Nanobody side chains against an Aeromonas phage tail assembly protein

Target, a phage tail assembly protein from Aeromonas: MEQPSITLTTPIQRGEQVYTELTLTKPAKVAQLRGINTVELLNLNVDALIKFIPRVSTPSLTEQEVGNLDPADLLQAGMVIIGFFIKPEVAFLPA

Starting nanobody, numbered sequentially along the chain: EVQLVESGGGLVQAGGSLRLSCVASGITYKLFRMAWYRQPPGNERDWVATIDDDSTYYADSVKGRFTVSRDNAKNTLYLQMNSLEPEDTATYYCWDFVSQIWGQGTLVTVSS

Folding the sequences together gives this model.
């Protein structure tokens, strides 16, 4: 099973380690959503994303690291996350 | 910039087959969820099929006749359409969930 991933515009540095890719894993348990306003998450609210991405990312980011992401990377990660909650059969009419 | 380009449409008689392709370029992420939609003349765009990871999903009207697949090495989405019916006549659009981008469409006309 291949997990969705994003190539980061601005890599994350942790000392000598440089992460250029962020992998996102679908939450398996409702407990992973505790304290998250799911309406705000589905609307790509930045604060909700900052709280939630650490719970589902590899490497597991800190909230500060999420807050320092390039905004385009954050929004792409947000779209992947929305996909975890929207069934593939649901028709979308974006416009 | 993400771009999606569909091809493979054309005129075919009922009962025939076509294979549509959609090539994605400008991708900065692994392709995740992609779909085919179609717009019959004078009507709204309808969902046809989705590929999500290794799973595939189909509208009831095309189950058993259409197969969606993907070649991630080529960033290409395919739609194999068999047993075509006049009701399948439409412009077929490729769509990528993450980028929210549509292709320009490829016209499929099924004559009786």
């Amino acid at each position: 099973m291949e997990q969705p991933s994003i190539t980061l515009t601005t890599p994350i540095q942790r000392g000598e380690q440089v992460y250029t890719e962020l992998t996102l894993t679908k939450p398996a348990k409702v407990a992973q959503l505790r304290g998250i306003n799911t309406v705000e998450l589905l609307n790509l609210n930045v604060d909700a994303l900052i709280k939630f991405i650490p719970r589902v990312s590899t490497p597991s980011l800190t909230e500060q690291e999420v807050g320092n992401l390039d905004p385009a990377d954050l929004l792409q990660a947000g779209m992947v996350i929305i996909g975890f909650f929207i069934k593939p059969e649901v028709a979308f009419l974006p416009a | 910039e993400v771009q999606l380009v569909e091809s493979g449409g054309g005129l075919v008689q009922a009962g025939g087959s076509l294979r549509l392709s959609c090539v994605a370029s400008g991708i900065t992420y692994k392709l995740f969820r992609m779909a085919w939609y179609r717009q019959p003349p004078g009507n709204e765009r309808d969902w046809v099929a989705t590929i999500d990871d290794d799973s595939t999903y189909y509208a009831d009207s095309v189950k058993g006749r259409f197969t969606v697949s993907r070649d991630n090495a080529k960033n290409t989405l395919y739609l194999q359409m068999n047993s075509l019916e006049p009701e399948d006549t439409a412009t077929y659009y490729c769509w990528d969930f993450v980028s929210q981008i549509w292709g320009q469409g490829t016209l499929v006309t099924v004559s009786s």

All structures and changes in binding described here were predicted, not measured.

1. The first candidate was R33N in the nanobody's CDR1. The arginine hydrogen-bonded to the backbone of target G83 and I86 and lay against G83 and P88. The swap was computed to be unfavorable. No reliable bound structure emerged, but asparagine was probably too short to reach the same backbone oxygens.

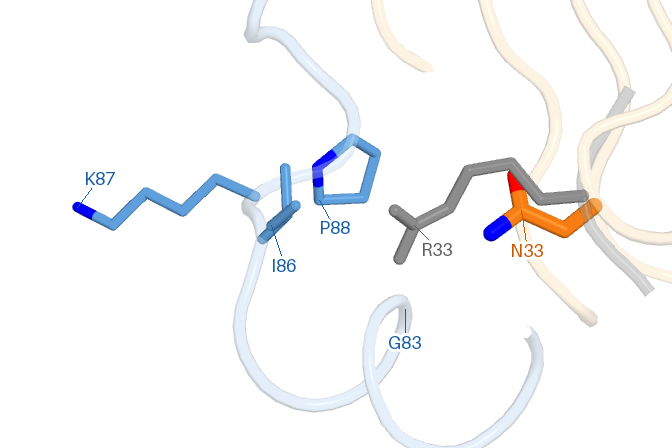
R33N near target G83, I86, K87 and P88, with the old side chain gray, the new one orange and the target blue. The close-ups each come from a single predicted structure, whose polar contacts are dashed; only those that persist from model to model count as bonds in the text.

2. Y29T+K30P+R33V changed the same arginine and two CDR1 neighbors. Y29 touched target I6 and Q76, while K30 made a salt bridge with target E2 and paired backbones with S5. This candidate was expected to be a weaker binder, and its placement was uncertain. Proline lacks the amide hydrogen used in strand pairing and valine's side chain cannot hydrogen-bond, though no single swap could be blamed.

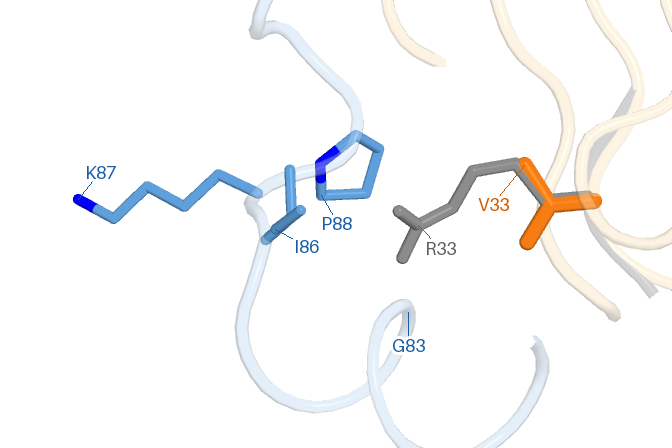
R33V overlaid on the earlier pose beside target G83, I86, K87 and P88.

3. D54L+W95Q+F97W spanned two loops. D54 in CDR2 grazed target M1. In CDR3, W95 rested on target F92, and F97 on M79, I82, G83 and F92. The combination was computed to be favorable and became the baseline. L54 packed against target M1, and Q95 hydrogen-bonded to the backbone of A91. W97 kept the phenylalanine's contacts, added target I86 and A91, and hydrogen-bonded to the M79 backbone. Framework Y37 gained backbone bonds to target E89 and A91. Fuller coverage of this hydrophobic patch may have helped, but the credit belonged to the three swaps together.

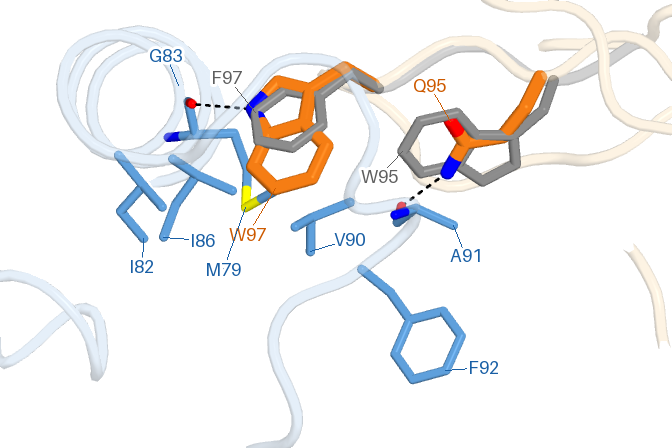
F97W and W95Q among target M79, I82, G83, I86, A91 and F92.

4. W97F reversed one of those swaps, removing the indole that bonded to target M79 and covered the surrounding patch. Predicted binding was essentially unchanged, so the baseline kept W97. Phenylalanine lost the bond and the contacts with target I86 and F92, while the nanobody's R33 gained backbone bonds to target K87 and V90, perhaps compensating.

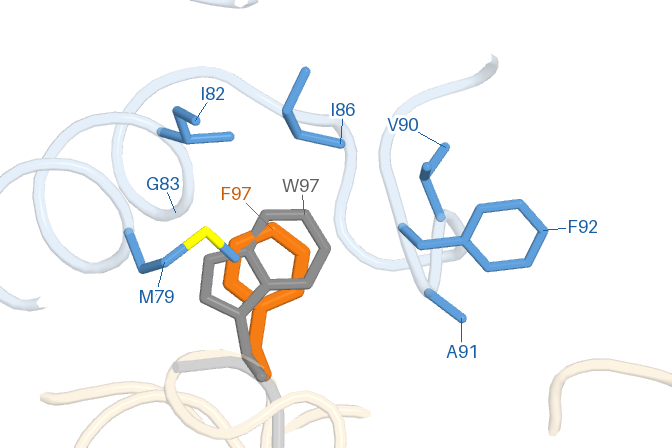
W97F beside target M79, I82, G83, I86 and F92.

5. Y57L replaced a CDR2 tyrosine that lay against target P88. It was expected to hurt, and the complex could not be modelled with confidence. Aromatic rings stack well on proline, which a branched leucine may have failed to imitate.

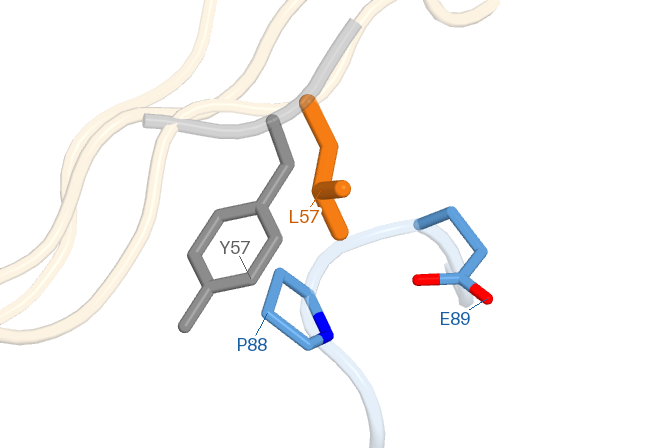
Y57L next to target P88 and E89.

6. V98F enlarged a CDR3 valine that touched Q76 and M79 on the target's helix. The result was expected to be a weaker binder. With no dependable structure to inspect, crowding against the helix was only a plausible explanation.

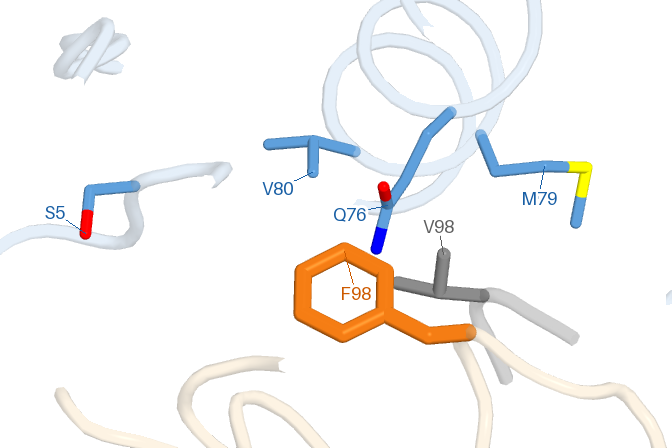
V98F near target Q76, M79 and V80.

7. Y57R put a flexible, charged side chain in place of the ring on target P88. This was computed to be strongly unfavorable, with no trustworthy binding geometry. Arginine was presumably a poor cover for the nonpolar proline.

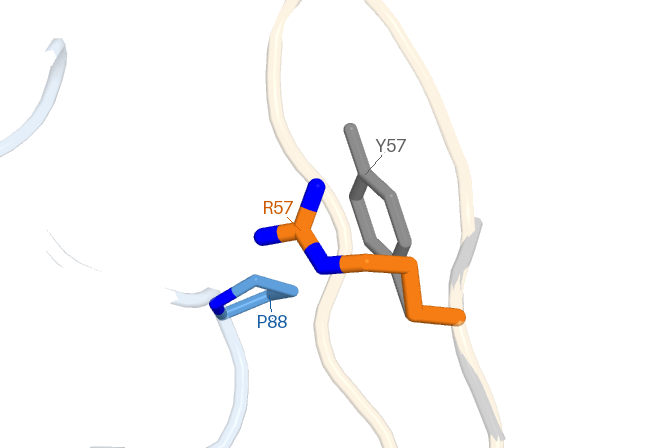
Y57R overlaid on the earlier pose at target P88.

8. Y57F+W97I+Q100F altered the tyrosine on target P88, the tryptophan on the patch around target M79, and a CDR3 glutamine that touched M79 and bonded to the target's A91 backbone. Together they were expected to hurt badly, and the pose was unresolved. Neither I97 nor F100 could make its predecessor's side-chain hydrogen bond, but the individual costs could not be separated.

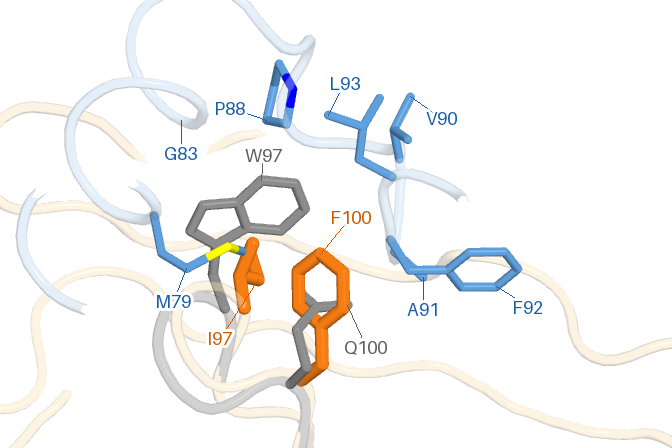
W97I and Q100F overlaid on the earlier pose near target M79, G83, A91 and F92.

9. F32L+Y57W+Q100Y changed two of those positions again, along with F32 in CDR1, which contacted target P4, G83 and F84. The candidate was expected to be a much weaker binder. It gave no convincing complex, so bulk at 57 or 100 and the change at 32 all remained possible causes.

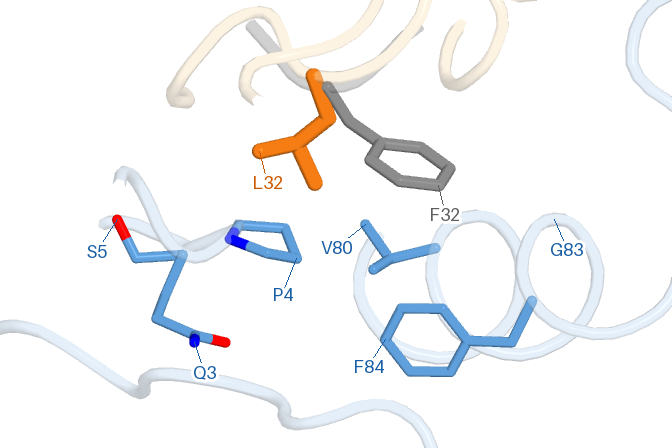
F32L overlaid on the earlier pose among target P4, V80, G83 and F84.

10. D53S replaced a CDR2 aspartate that only brushed target E2, Q3 and P4. The swap was expected to help and was carried into the baseline. Serine hydrogen-bonded to the backbone of target E2. A small neutral donor likely suited this spot better than a negative charge beside a glutamate.

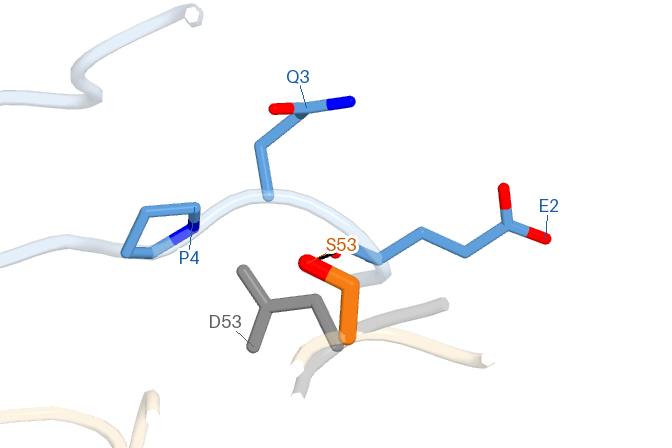
D53S beside target E2, Q3 and P4.

11. T50S removed a methyl group from a CDR2 threonine that both packed against target P88 and bonded to its backbone. That was computed to be unfavorable. Serine retained both interactions, so the contacts did not explain the loss, although the methyl may have tightened the fit or steadied the hydroxyl.

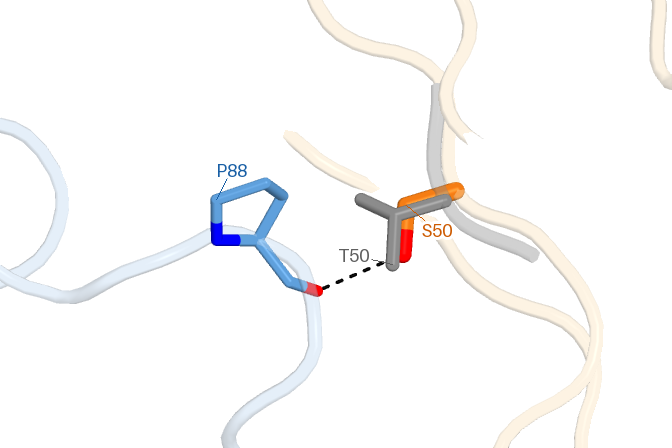
T50S at target P88.

12. W97F was tried again, now with S53 present. The tryptophan bonded to target M79 and touched M79, I82, G83 and I86. This time the swap was expected to hurt severely. Phenylalanine lost the bond and I86 while picking up target F92. Similar losses had been tolerated in candidate 4, so they did not account for the difference, and the value of the indole seemed to depend on context.

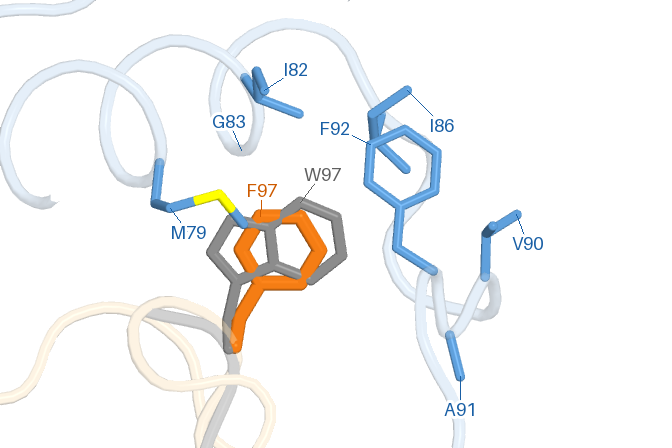
W97F among target M79, I82, G83, I86 and F92.

13. L54Y enlarged a CDR2 leucine that by now only skimmed target E2. It was computed to be about neutral, and L54 stayed. Tyrosine reached target K26 and F84, while framework W47 lost a bond to the target's P88 backbone. The gains and losses may have cancelled, or this edge position may have mattered little.

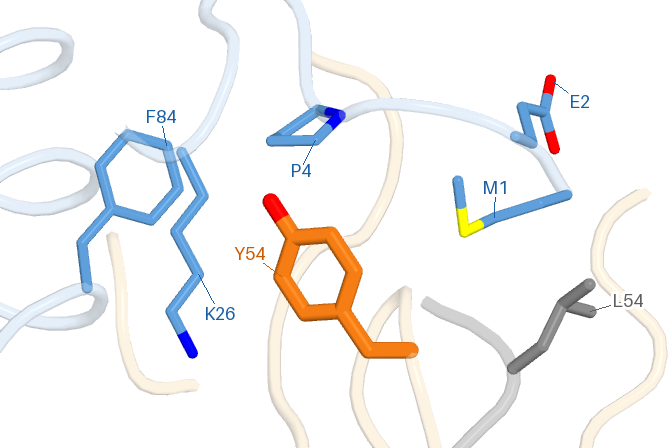
L54Y near target E2, K26 and F84.

14. F32Y added a hydroxyl to the CDR1 ring lying among target P4, V80, G83 and F84. A weaker binder was expected. Tyrosine gained a bond to the target's G83 backbone but lost contact with F84. The new bond perhaps did not repay the cost of fitting a larger, more polar group into a nonpolar site.

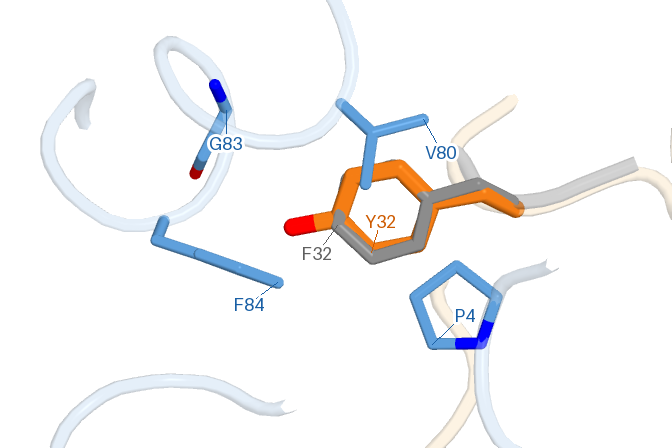
F32Y among target P4, V80, G83 and F84.

15. R33W replaced the arginine, which at this stage bonded to the backbone of target G83, I86 and K87. The change was computed to be highly unfavorable. Tryptophan merely touched G83, and framework Y37 and W47 also lost backbone bonds to target A91 and P88. As with asparagine, the likely problem was losing a long side chain able to donate several hydrogen bonds at once.

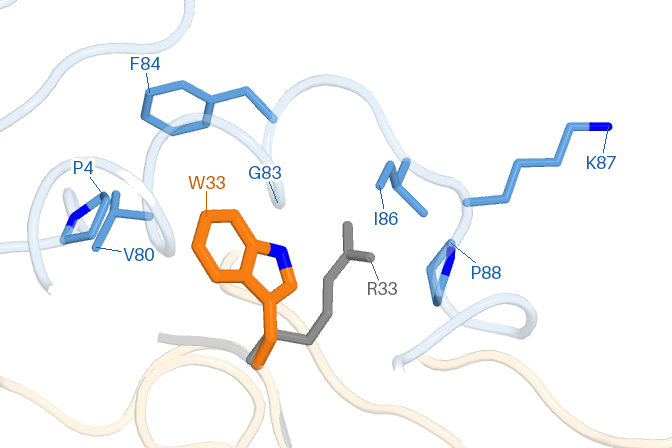
R33W beside target G83, I86, K87 and P88.

16. W97M put a flexible hydrophobic chain where the indole bonded to target M79 and covered I82, G83 and I86. It was expected to be a far weaker binder, and no reliable pose was found. Hydrophobicity alone was apparently insufficient without a broad, rigid ring.

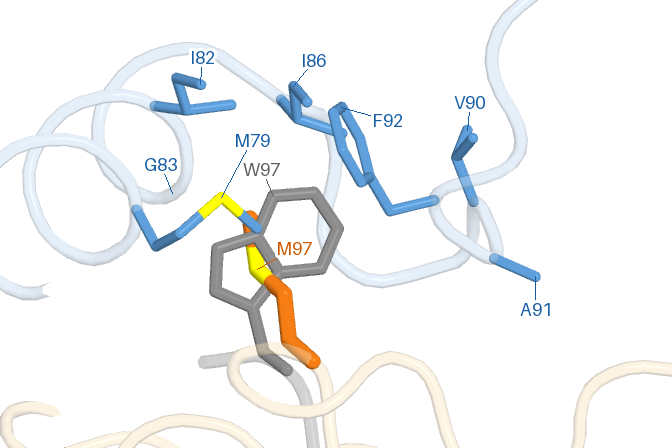
W97M near target M79, I82, G83 and I86.

17. V98F was repeated on the S53 baseline, where the valine still touched target Q76 and M79. The swap was expected to hurt greatly. Its placement was again uncertain, and the two results together suggested little room for a ring against the helix.

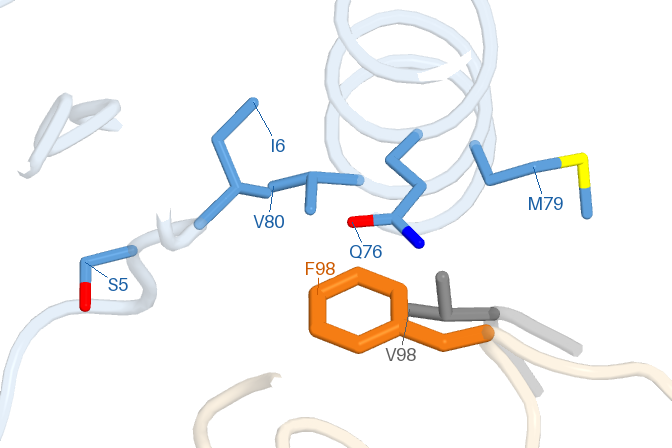
V98F beside target Q76, M79 and V80.

18. Y57H offered target P88 a smaller, more polar ring than tyrosine. This was computed to be unfavorable. Histidine still touched the proline, and framework R45 and W102 gained contacts near the target's C-terminus, so no missing contact explained it. Taken with leucine and arginine, it suggested that tyrosine's broad aromatic face mattered.

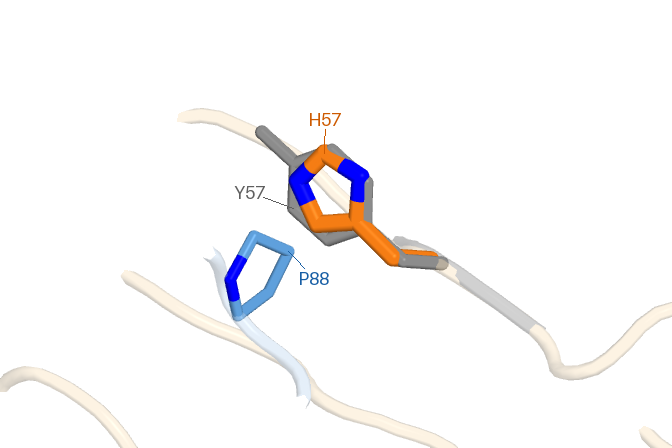
Y57H against target P88.

19. F32V shrank the CDR1 side chain that packed against target P4, V80, G83 and F84. The candidate was expected to be a stronger binder and became the baseline. Valine made only glancing contact with P4 and V80, and the nanobody's T28 lost a bond to target Q76. However, L31 gained contacts with target E2 and Q3, and R33 with target P88. Removing bulk may have let these neighbors settle closer, which would also fit the cost of tyrosine here.

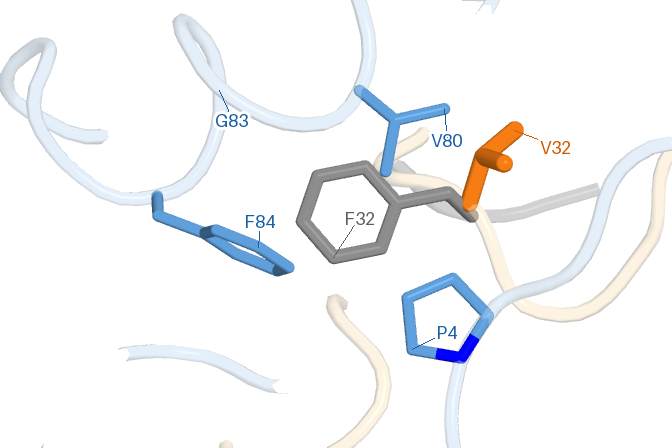
F32V near target P4, V80, G83 and F84.

The best design overall was candidate 19, carrying F32V+D53S+D54L+W95Q+F97W. It was expected to be a much stronger binder than the starting nanobody, and its interface was predicted with confidence.

Final sequence: EVQLVESGGGLVQAGGSLRLSCVASGITYKLVRMAWYRQPPGNERDWVATIDSLSTYYADSVKGRFTVSRDNAKNTLYLQMNSLEPEDTATYYCQDWVSQIWGQGTLVTVSS

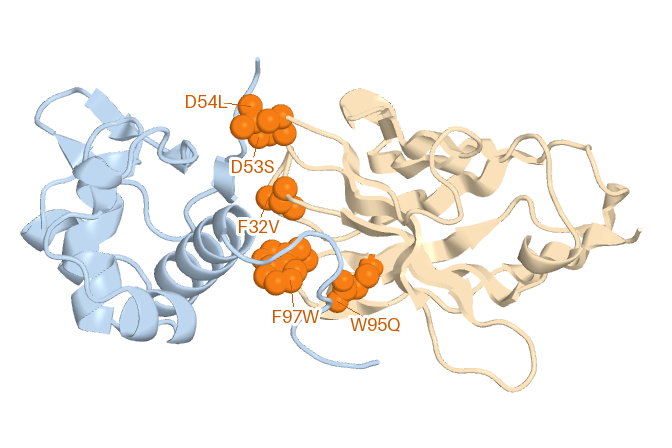
The final complex, with the target pale blue, the nanobody pale orange and side chains that differ from the start as orange spheres.

The predictions favored a binder that combined backbone hydrogen bonds with a few well-fitted hydrophobic groups. In the final model, the nanobody's T28 and K30 paired with the target strand at T7 and S5, and Y29 covered target I6 and Q76. R33 bonded to the backbone of target G83, I86, K87 and V90, while Y37, W47, Q95 and Q100 bonded along the target's C-terminal loop.

Among the residues tried, the predictions preferred a long donor, arginine, at binder position 33, and tyrosine at 57 with threonine at 50 around target P88. Tryptophan at 97 was the most dependable cover for the patch formed by target M79, I82, G83 and I86. Small side chains were favored elsewhere: valine at 32 and 98, and a neutral serine at 53 near target E2. Position 54 accepted either leucine or tyrosine.

The changes to avoid, by these predictions, were replacing R33 or Y57, adding bulk at 32 or 98, and dropping the aromatic ring at 97. Extra contacts were not a reliable guide either, since tyrosine at 32 gained a hydrogen bond and fared worse, while valine there touched less and fared better.